# Side chain by side chain: a nanobody against a YunG family protein

We begin with a nanobody, a single antibody domain, set against a YunG family protein from Bacillales. Every structure and binding effect you will hear about was computed rather than measured, and may be mistaken.

The starting binder: QVQLVESGGGSVQPGESLRLSCQASGRGFSEMVMAWYRQAPGKQRELVARIITPDIILYGDSAWGRFTISRDNTRNTVYLQMTSLNVEDTAVYYCNGLRLALSPDEEPEDYWGRGTQVTVSS

The target: MNNINHEKILKALFEAWSIESSSKWTVSNPASGQCGVTAIVIQEIFGGEIVRTKISDGAWHYYNEIHHRRYDFTESQFDVAPQYEDIRSTREEAFSDTNLDQYTYLIKSFKNALGMV

A model of the two together, with the target as the first chain:
Amino acid sequence: MNNINHEKILKALFEAWSIESSSKWTVSNPASGQCGVTAIVIQEIFGGEIVRTKISDGAWHYYNEIHHRRYDFTESQFDVAPQYEDIRSTREEAFSDTNLDQYTYLIKSFKNALGMV
Amino acid sequence: QVQLVESGGGSVQPGESLRLSCQASGRGFSEMVMAWYRQAPGKQRELVARIITPDIILYGDSAWGRFTISRDNTRNTVYLQMTSLNVEDTAVYYCNGLRLALSPDEEPEDYWGRGTQVTVSS
Repeated sequence: MNNINHEKILKALFEAWSIESSSKWTVSNPASGQCGVTAIVIQEIFGGEIVRTKISDGAWHYYNEIHHRRYDFTESQFDVAPQYEDIRSTREEAFSDTNLDQYTYLIKSFKNALGMV
Repeated sequence: QVQLVESGGGSVQPGESLRLSCQASGRGFSEMVMAWYRQAPGKQRELVARIITPDIILYGDSAWGRFTISRDNTRNTVYLQMTSLNVEDTAVYYCNGLRLALSPDEEPEDYWGRGTQVTVSS
């Protein structure tokens, strides 16, 4: 069973997320609106698949599956955890939830937070 | 342009250890995600270990608990310390380097070494 350092990754994401990676970002909810852009960046670095589930407002929520294990790094944006269906998705589908400026910001800020400069 | 050269392969008996090295030339080693892959005869290439930072490492199932990946950014080198080797670890081991794309329209830069043979037999 592969075990990625979830705690360190999440700490780096909290440092990296800002209004520049999502217009819904707040100090009290830094993960808000970050799911698509985060799923793409995580897949780029760690590999695996992007997966999705429907949430209560009818929108898609994007997250990751790495070595057959679910990782929802933006789960903290929700008061109640989603009903995870782990439906296979794509980078293109997840990108519809973000834009080039937000993606470019997050990949750079996350690399810096990880010390990859 | 990055070139990757593996070394340290060889023949050993079950239970023994080997240390593989991968020397990178060119620019930007410290910003690359480095990895070891292997390919046994008749099998597809599989991830052995990936190192993003010294503290953030992903191990494949076959390596977990027995192998350790590390990197030295001052020497542009990645290591794979292999212990408790068994015959199923016999493979060509490849060094891989990945420079992340800054745009979803771009592909990451993906570099491969030529590989080093590891043979475990009694």

Numbering runs sequentially along each chain, with no antibody scheme. The binder sat on the target mainly through two loops. In CDR2, Ile52 and Ile56 met a hydrophobic patch that included the target's Ile9, Ile45, Phe46 and Leu114, with polar contacts alongside. CDR3 lay against helical target residues, including Phe95, Tyr103 and Lys111.

Each candidate was built on the best design so far, the reference, and its swaps were kept only if it was predicted to do better.

## 1. Ser30Glu and Ala101Phe

The binder's Ser30, in CDR1, grazed the target's Met116, while Ala101 in CDR3 made a backbone hydrogen bond to the target's Tyr103. Compared with the reference, swapping both produced looser predicted binding. No reliable pose emerged. The ring may have crowded the loop, but we cannot separate that from the added charge.

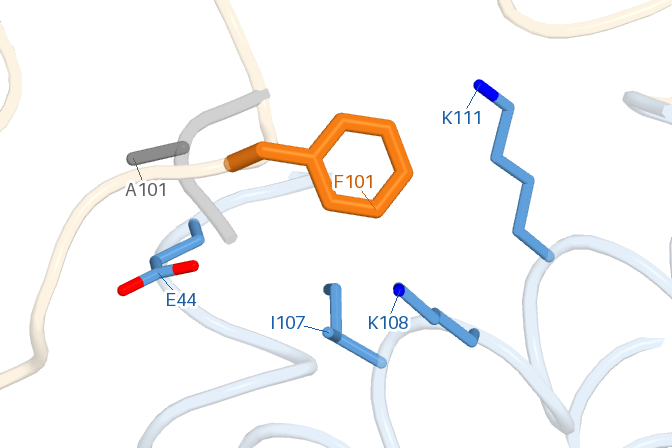
Ala101Phe near the target's Glu44, Ile107, Lys108 and Lys111, with the old side chain gray, the new one orange and target residues blue. Each close-up shows one of several predicted models, with close polar atoms joined by dashes; a bond that most other predictions lack is treated as absent in the text.

## 2. Asp55Glu

Asp55 in CDR2 formed a salt bridge with the target's Lys8 and a backbone hydrogen bond to its Asn5. When glutamate went in, predicted affinity held. The same contacts survived, probably because the flexible lysine could accommodate a longer acid.

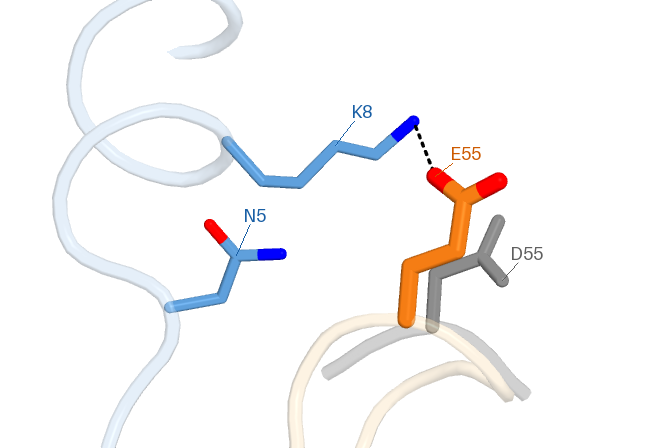
Asp55Glu beside the target's Asn5 and Lys8.

## 3. Leu102Phe

Leu102 in CDR3 made a backbone hydrogen bond to the target's Thr104. Phenylalanine rendered the binder less sticky in the prediction, and its placement became uncertain. A backbone bond needs the loop to lie close, and a rigid ring may have prevented that.

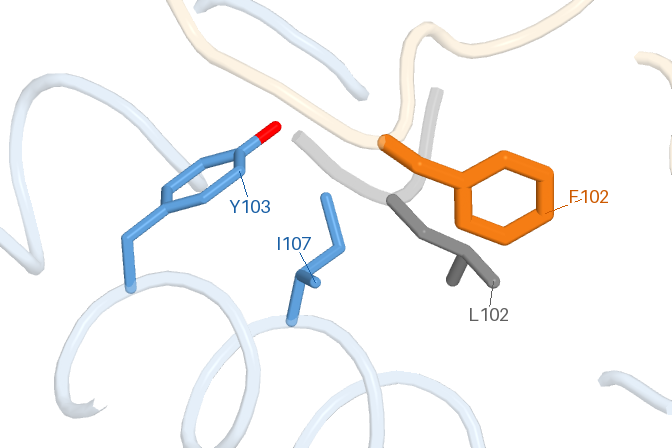
Leu102Phe near the target's Tyr103 and Ile107.

## 4. Arg50Phe and Asp55Lys

Both swaps fell in CDR2, where Arg50 brushed the target's Ile45 and Phe46, and Asp55 paired with its Lys8. Modeling suggested that the binder lost affinity, and it offered no dependable pose. Lysine facing lysine would turn attraction into repulsion, though losing the arginine could also have mattered.

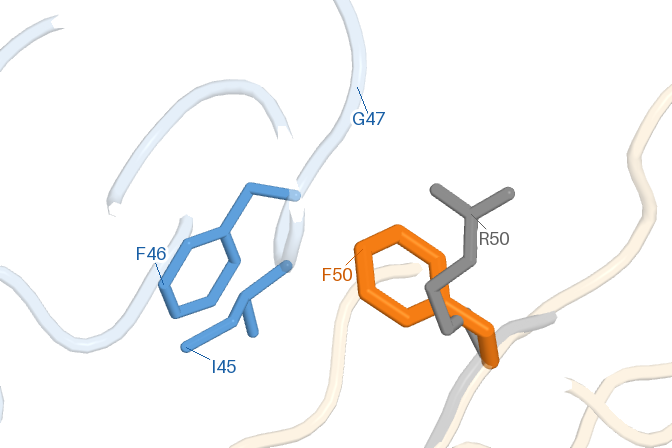
Arg50Phe laid onto the reference pose, by the target's Ile45, Phe46 and Gly47.

## 5. Ile56Val and Pro108Phe

Ile56 in CDR2 nestled among the target's Lys8, Ile9, Phe46 and Leu114, whereas Pro108 in CDR3 had no lasting contact. Judged against the reference, this candidate's predicted hold was looser, with no clear docking position. Valine might have underfilled the patch, or removing proline might have relaxed CDR3.

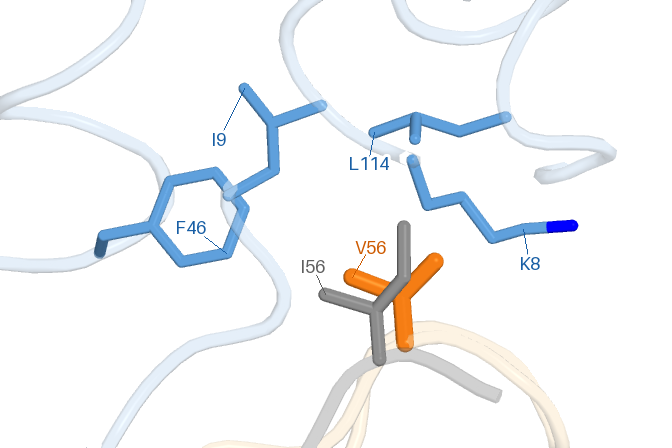
Ile56Val among the target's Lys8, Ile9, Phe46 and Leu114.

## 6. Thr53Asn and Leu102Phe

Thr53 in CDR2 rested against the target's Leu114, and Leu102 supplied the backbone bond to its Thr104. Together the swaps produced weaker computed binding and an unresolved pose. Leu102Phe had already done that alone, so we learned little about asparagine.

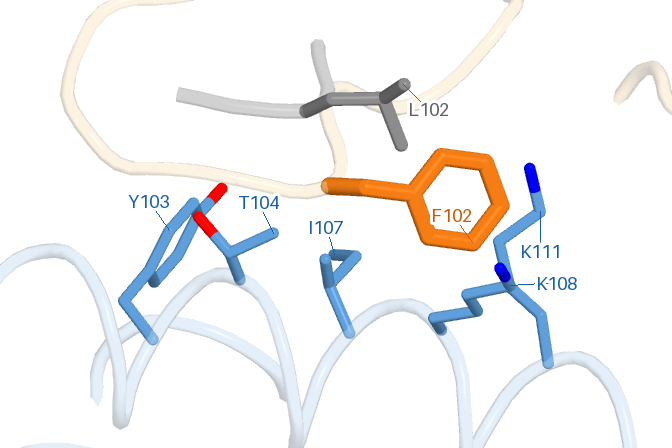
Leu102Phe laid onto the reference pose, near the target's Tyr103, Thr104, Ile107 and Lys108.

## 7. Ile52Asn and Leu58Phe

In CDR2, Ile52 lay against the target's Ile45, Phe46 and Met116, and Leu58 against its Asn2, Ile4, Ile66 and His67. With both swaps in place, predicted affinity fell, and the complex could not be modeled with confidence. Burying an amide among greasy side chains is usually costly, but the bulkier ring could also have been responsible.

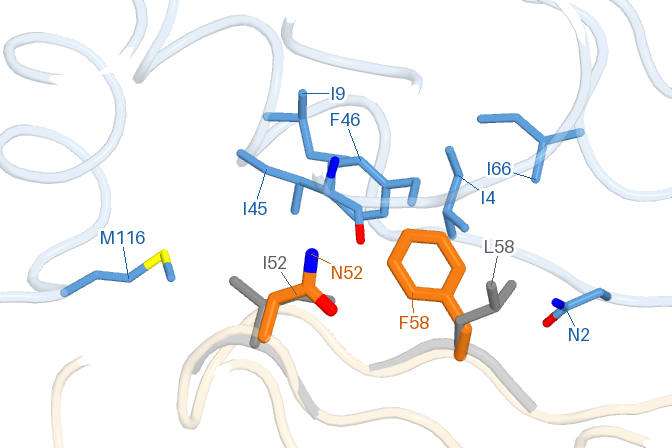
Ile52Asn and Leu58Phe laid onto the reference pose, near the target's Ile4, Ile45, Phe46, Ile66 and Met116.

## 8. Pro104Gly

Pro104 in CDR3 leaned on the target's Phe95, Leu100 and Tyr103. Glycine left the modeled binder no more or less sticky. It only skimmed the target's Leu100, Tyr103 and Thr104, which suggests that proline's packing had contributed little.

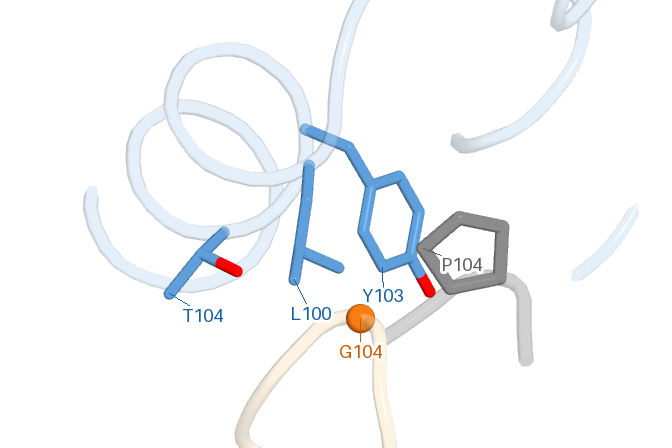
Pro104Gly, with the old binder laid onto the new pose, by the target's Leu100, Tyr103 and Thr104.

## 9. Leu58His

Here the binder's Leu58, which touched the target's Asn2, Ile4, Ile66 and His67, was swapped on its own. Modeling suggested a loss of affinity, and no trustworthy pose came back. Since the phenylalanine candidate had also done worse, this spot may suit a branched aliphatic side chain better than a flat ring.

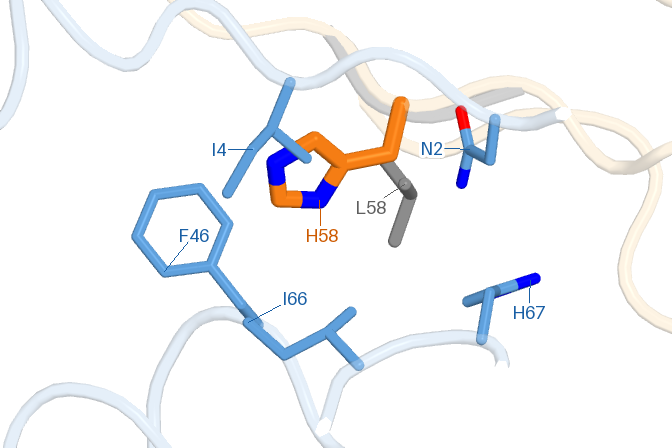
Leu58His laid onto the reference pose, near the target's Asn2, Ile4, Ile66 and His67.

## 10. Ser30Thr

Ser30 in CDR1 had only its glancing contact with the target's Met116. With threonine, the predicted hold was neither firmer nor looser. The new residue brushed the target's Gly115, Met116 and Val117, while the binder's Tyr59 lost its backbone bond to the target's Asn2. An extra methyl at the rim apparently counted for little.

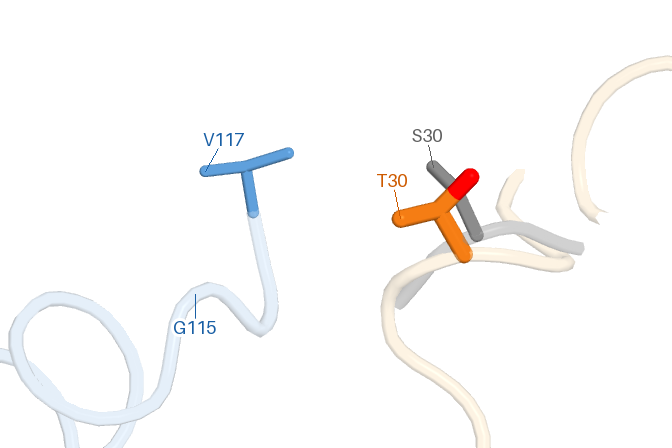
Ser30Thr beside the target's Gly115 and Val117.

## 11. Ser30Tyr and Leu100Tyr

This candidate paired that rim position with the binder's Leu100 in CDR3, which sat against the target's Glu44, Ile45 and Lys111. The two tyrosines produced looser predicted binding, without a settled pose. Leucine's site may have been too tight for a ring, although neither swap was tested alone.

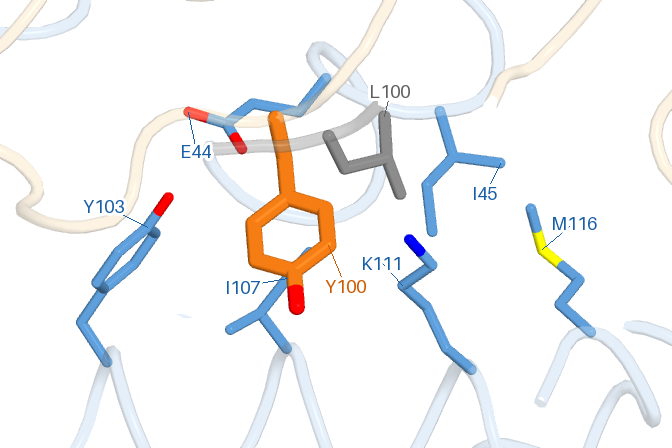
Leu100Tyr near the target's Glu44, Ile45, Ile107 and Lys111.

## 12. Glu31Leu and Leu100Trp

Glu31 in CDR1 just reached the target's Met116, and the binder's Leu100 lay between the helices carrying the target's Ile45 and Lys111. When both were swapped, computed affinity dropped and the docking became ambiguous. Crowding by tryptophan was plausible, but so was a cost from removing the acid.

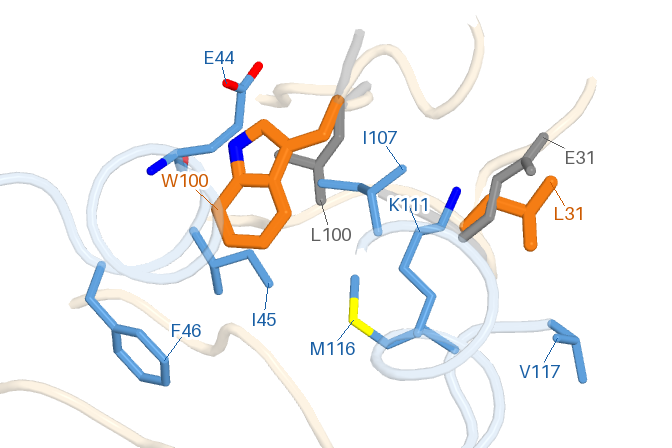
Leu100Trp and Glu31Leu laid onto the reference pose, near the target's Glu44, Ile45, Lys111 and Met116.

## 13. Arg50His

Arg50 in CDR2 made only light contact with the target's Ile45 and Phe46. Histidine made the binder less sticky in the model, and no firm placement was found. Such light contacts hardly explain that. Both rings tried here lacked arginine's reach and full charge, either of which may have mattered.

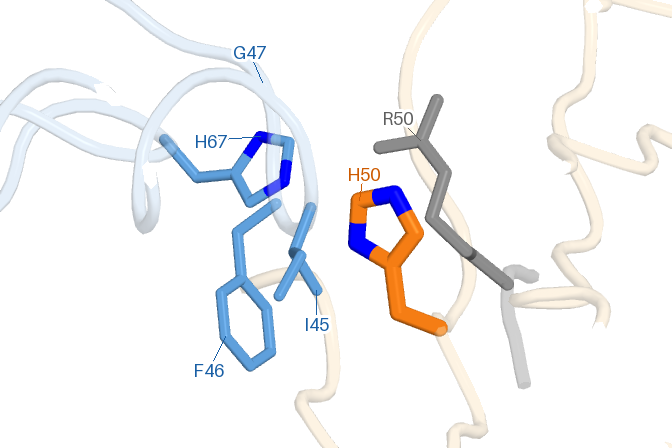
Arg50His near the target's Ile45, Phe46, Gly47 and His67.

## 14. Glu109Arg

Glu109 in CDR3 had no persistent contact with the target. Modeling suggested that the binder lost affinity upon this charge reversal, and the pose became doubtful. The contacts offer no explanation; an effect on loop shape or long-range electrostatics is only a guess.

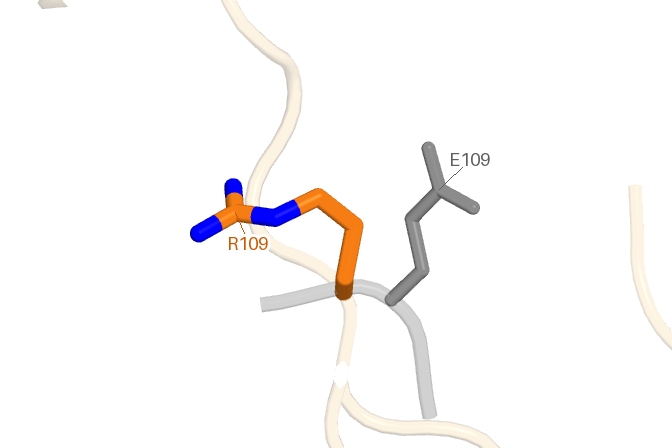
Glu109Arg, with no target residue close enough to be drawn.

## 15. Leu100Arg

Now the binder's Leu100, against the target's Glu44, Ile45 and Lys111, was swapped alone. Judged against the reference, the predicted grip was looser, with no convincing pose. Arginine could in principle have paired with Glu44, but it would also have faced Lys111. Every replacement here was larger than leucine, so limited room may have been the common problem.

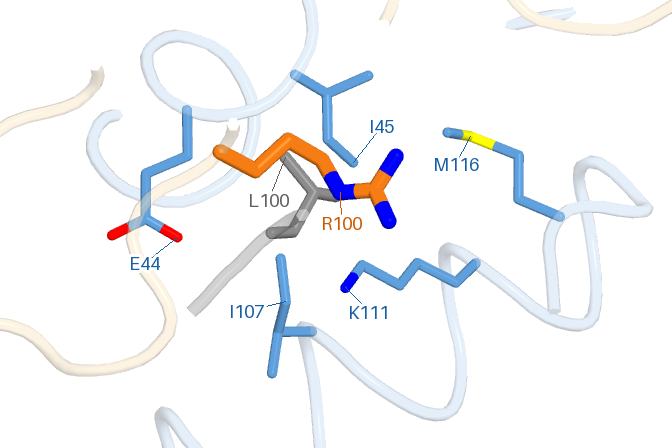
Leu100Arg near the target's Glu44, Ile45, Ile107 and Lys111.

## 16. Thr53Ile

Thr53 in CDR2 touched the target's Leu114. Isoleucine produced far tighter predicted binding, and this candidate became the reference. Ile53 kept Leu114 and also reached the target's Lys8, while the binder's Glu31 gained a salt bridge to the target's Lys111.

Isoleucine keeps threonine's branched shape but trades the hydroxyl for an ethyl group. That probably suited both the leucine and the lysine's hydrocarbon stem, extending the hydrophobic face of CDR2.

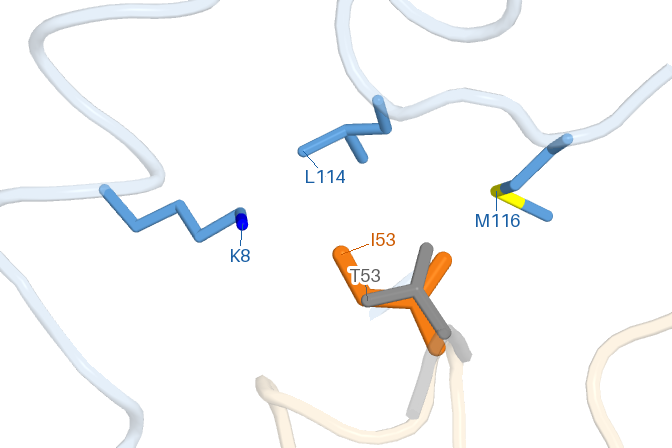
Thr53Ile among the target's Lys8, Leu114 and Met116.

## 17. Asp55Glu

In the new reference, Asp55 still engaged the target's Asn5 and Lys8. When glutamate went in alongside Ile53, predicted affinity stayed level, so aspartate was kept. The backbone bond to Asn5 remained, but the Lys8 contacts disappeared, and the binder's Leu58 let go of the target's Ile4. The salt bridge therefore seemed dispensable in this setting.

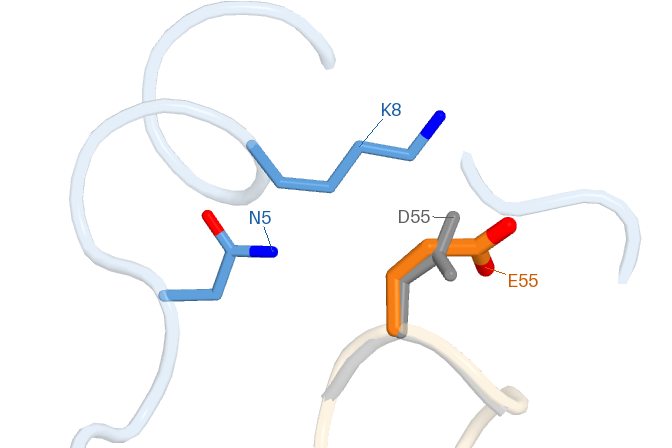
Asp55Glu by the target's Asn5 and Lys8.

## 18. Ser30Arg and Pro104Phe

In this reference, Ser30 in CDR1 hydrogen-bonded to the backbone of the target's Val117, and Pro104 in CDR3 rested on the target's Phe95 and Tyr103. The pair rendered the binder far stickier in the prediction, and both swaps were carried forward.

Phe104 kept those aromatic neighbors, reached the target's Ile40 and Arg91, and made a backbone hydrogen bond to Arg91. Arg30 merely grazed the target's Gly115, Met116 and Val117, and the binder's Glu31 lost its salt bridge. The ring may have filled space that proline and glycine left empty, but without separate candidates neither swap can take the credit.

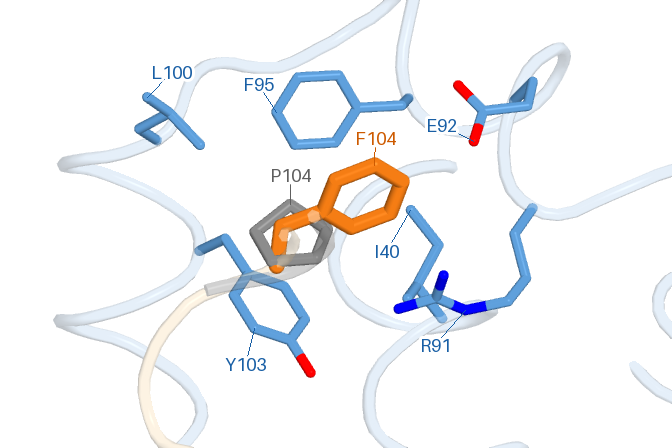
Pro104Phe among the target's Ile40, Arg91, Phe95 and Tyr103.

## What this target wants

The best design carried Ser30Arg, Thr53Ile and Pro104Phe. It was predicted to bind far better than the start, with a confidently modeled interface.

Its sequence: QVQLVESGGGSVQPGESLRLSCQASGRGFREMVMAWYRQAPGKQRELVARIIIPDIILYGDSAWGRFTISRDNTRNTVYLQMTSLNVEDTAVYYCNGLRLALSFDEEPEDYWGRGTQVTVSS

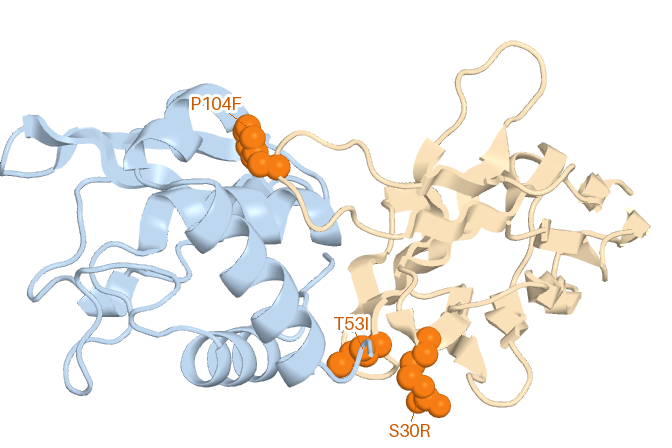
The whole final complex, with the target pale blue, the binder pale orange and side chains that differ from the start as orange spheres.

The predictions favored a branched, hydrophobic face on CDR2. Isoleucines at binder positions 52, 53 and 56 covered the target's Lys8, Ile9, Ile45, Phe46, Leu114 and Met116, with Leu58 against its Ile4, Ile66 and His67. Thr53Ile was the only gain traced to a single swap.

Around that face, they favored keeping Arg50, which in the final model hydrogen-bonded to the backbone of the target's Phe46, and accepted either acid at 55. The binder's Tyr59 and Asp61 bonded to the target's His67, and its Trp64 touched the target's Met1, though none of these was tested.

In CDR3, the predictions favored leucines at 100 and 102 and, at least alongside Arg30, phenylalanine at 104 near the target's Phe95 and Tyr103. They argued against larger side chains at binder position 100, rings at 50, 58 and 102, and arginine at 109. Lysine at 55, asparagine at 52, valine at 56 and phenylalanine at 101 were suspect too, but were seen only in pairs.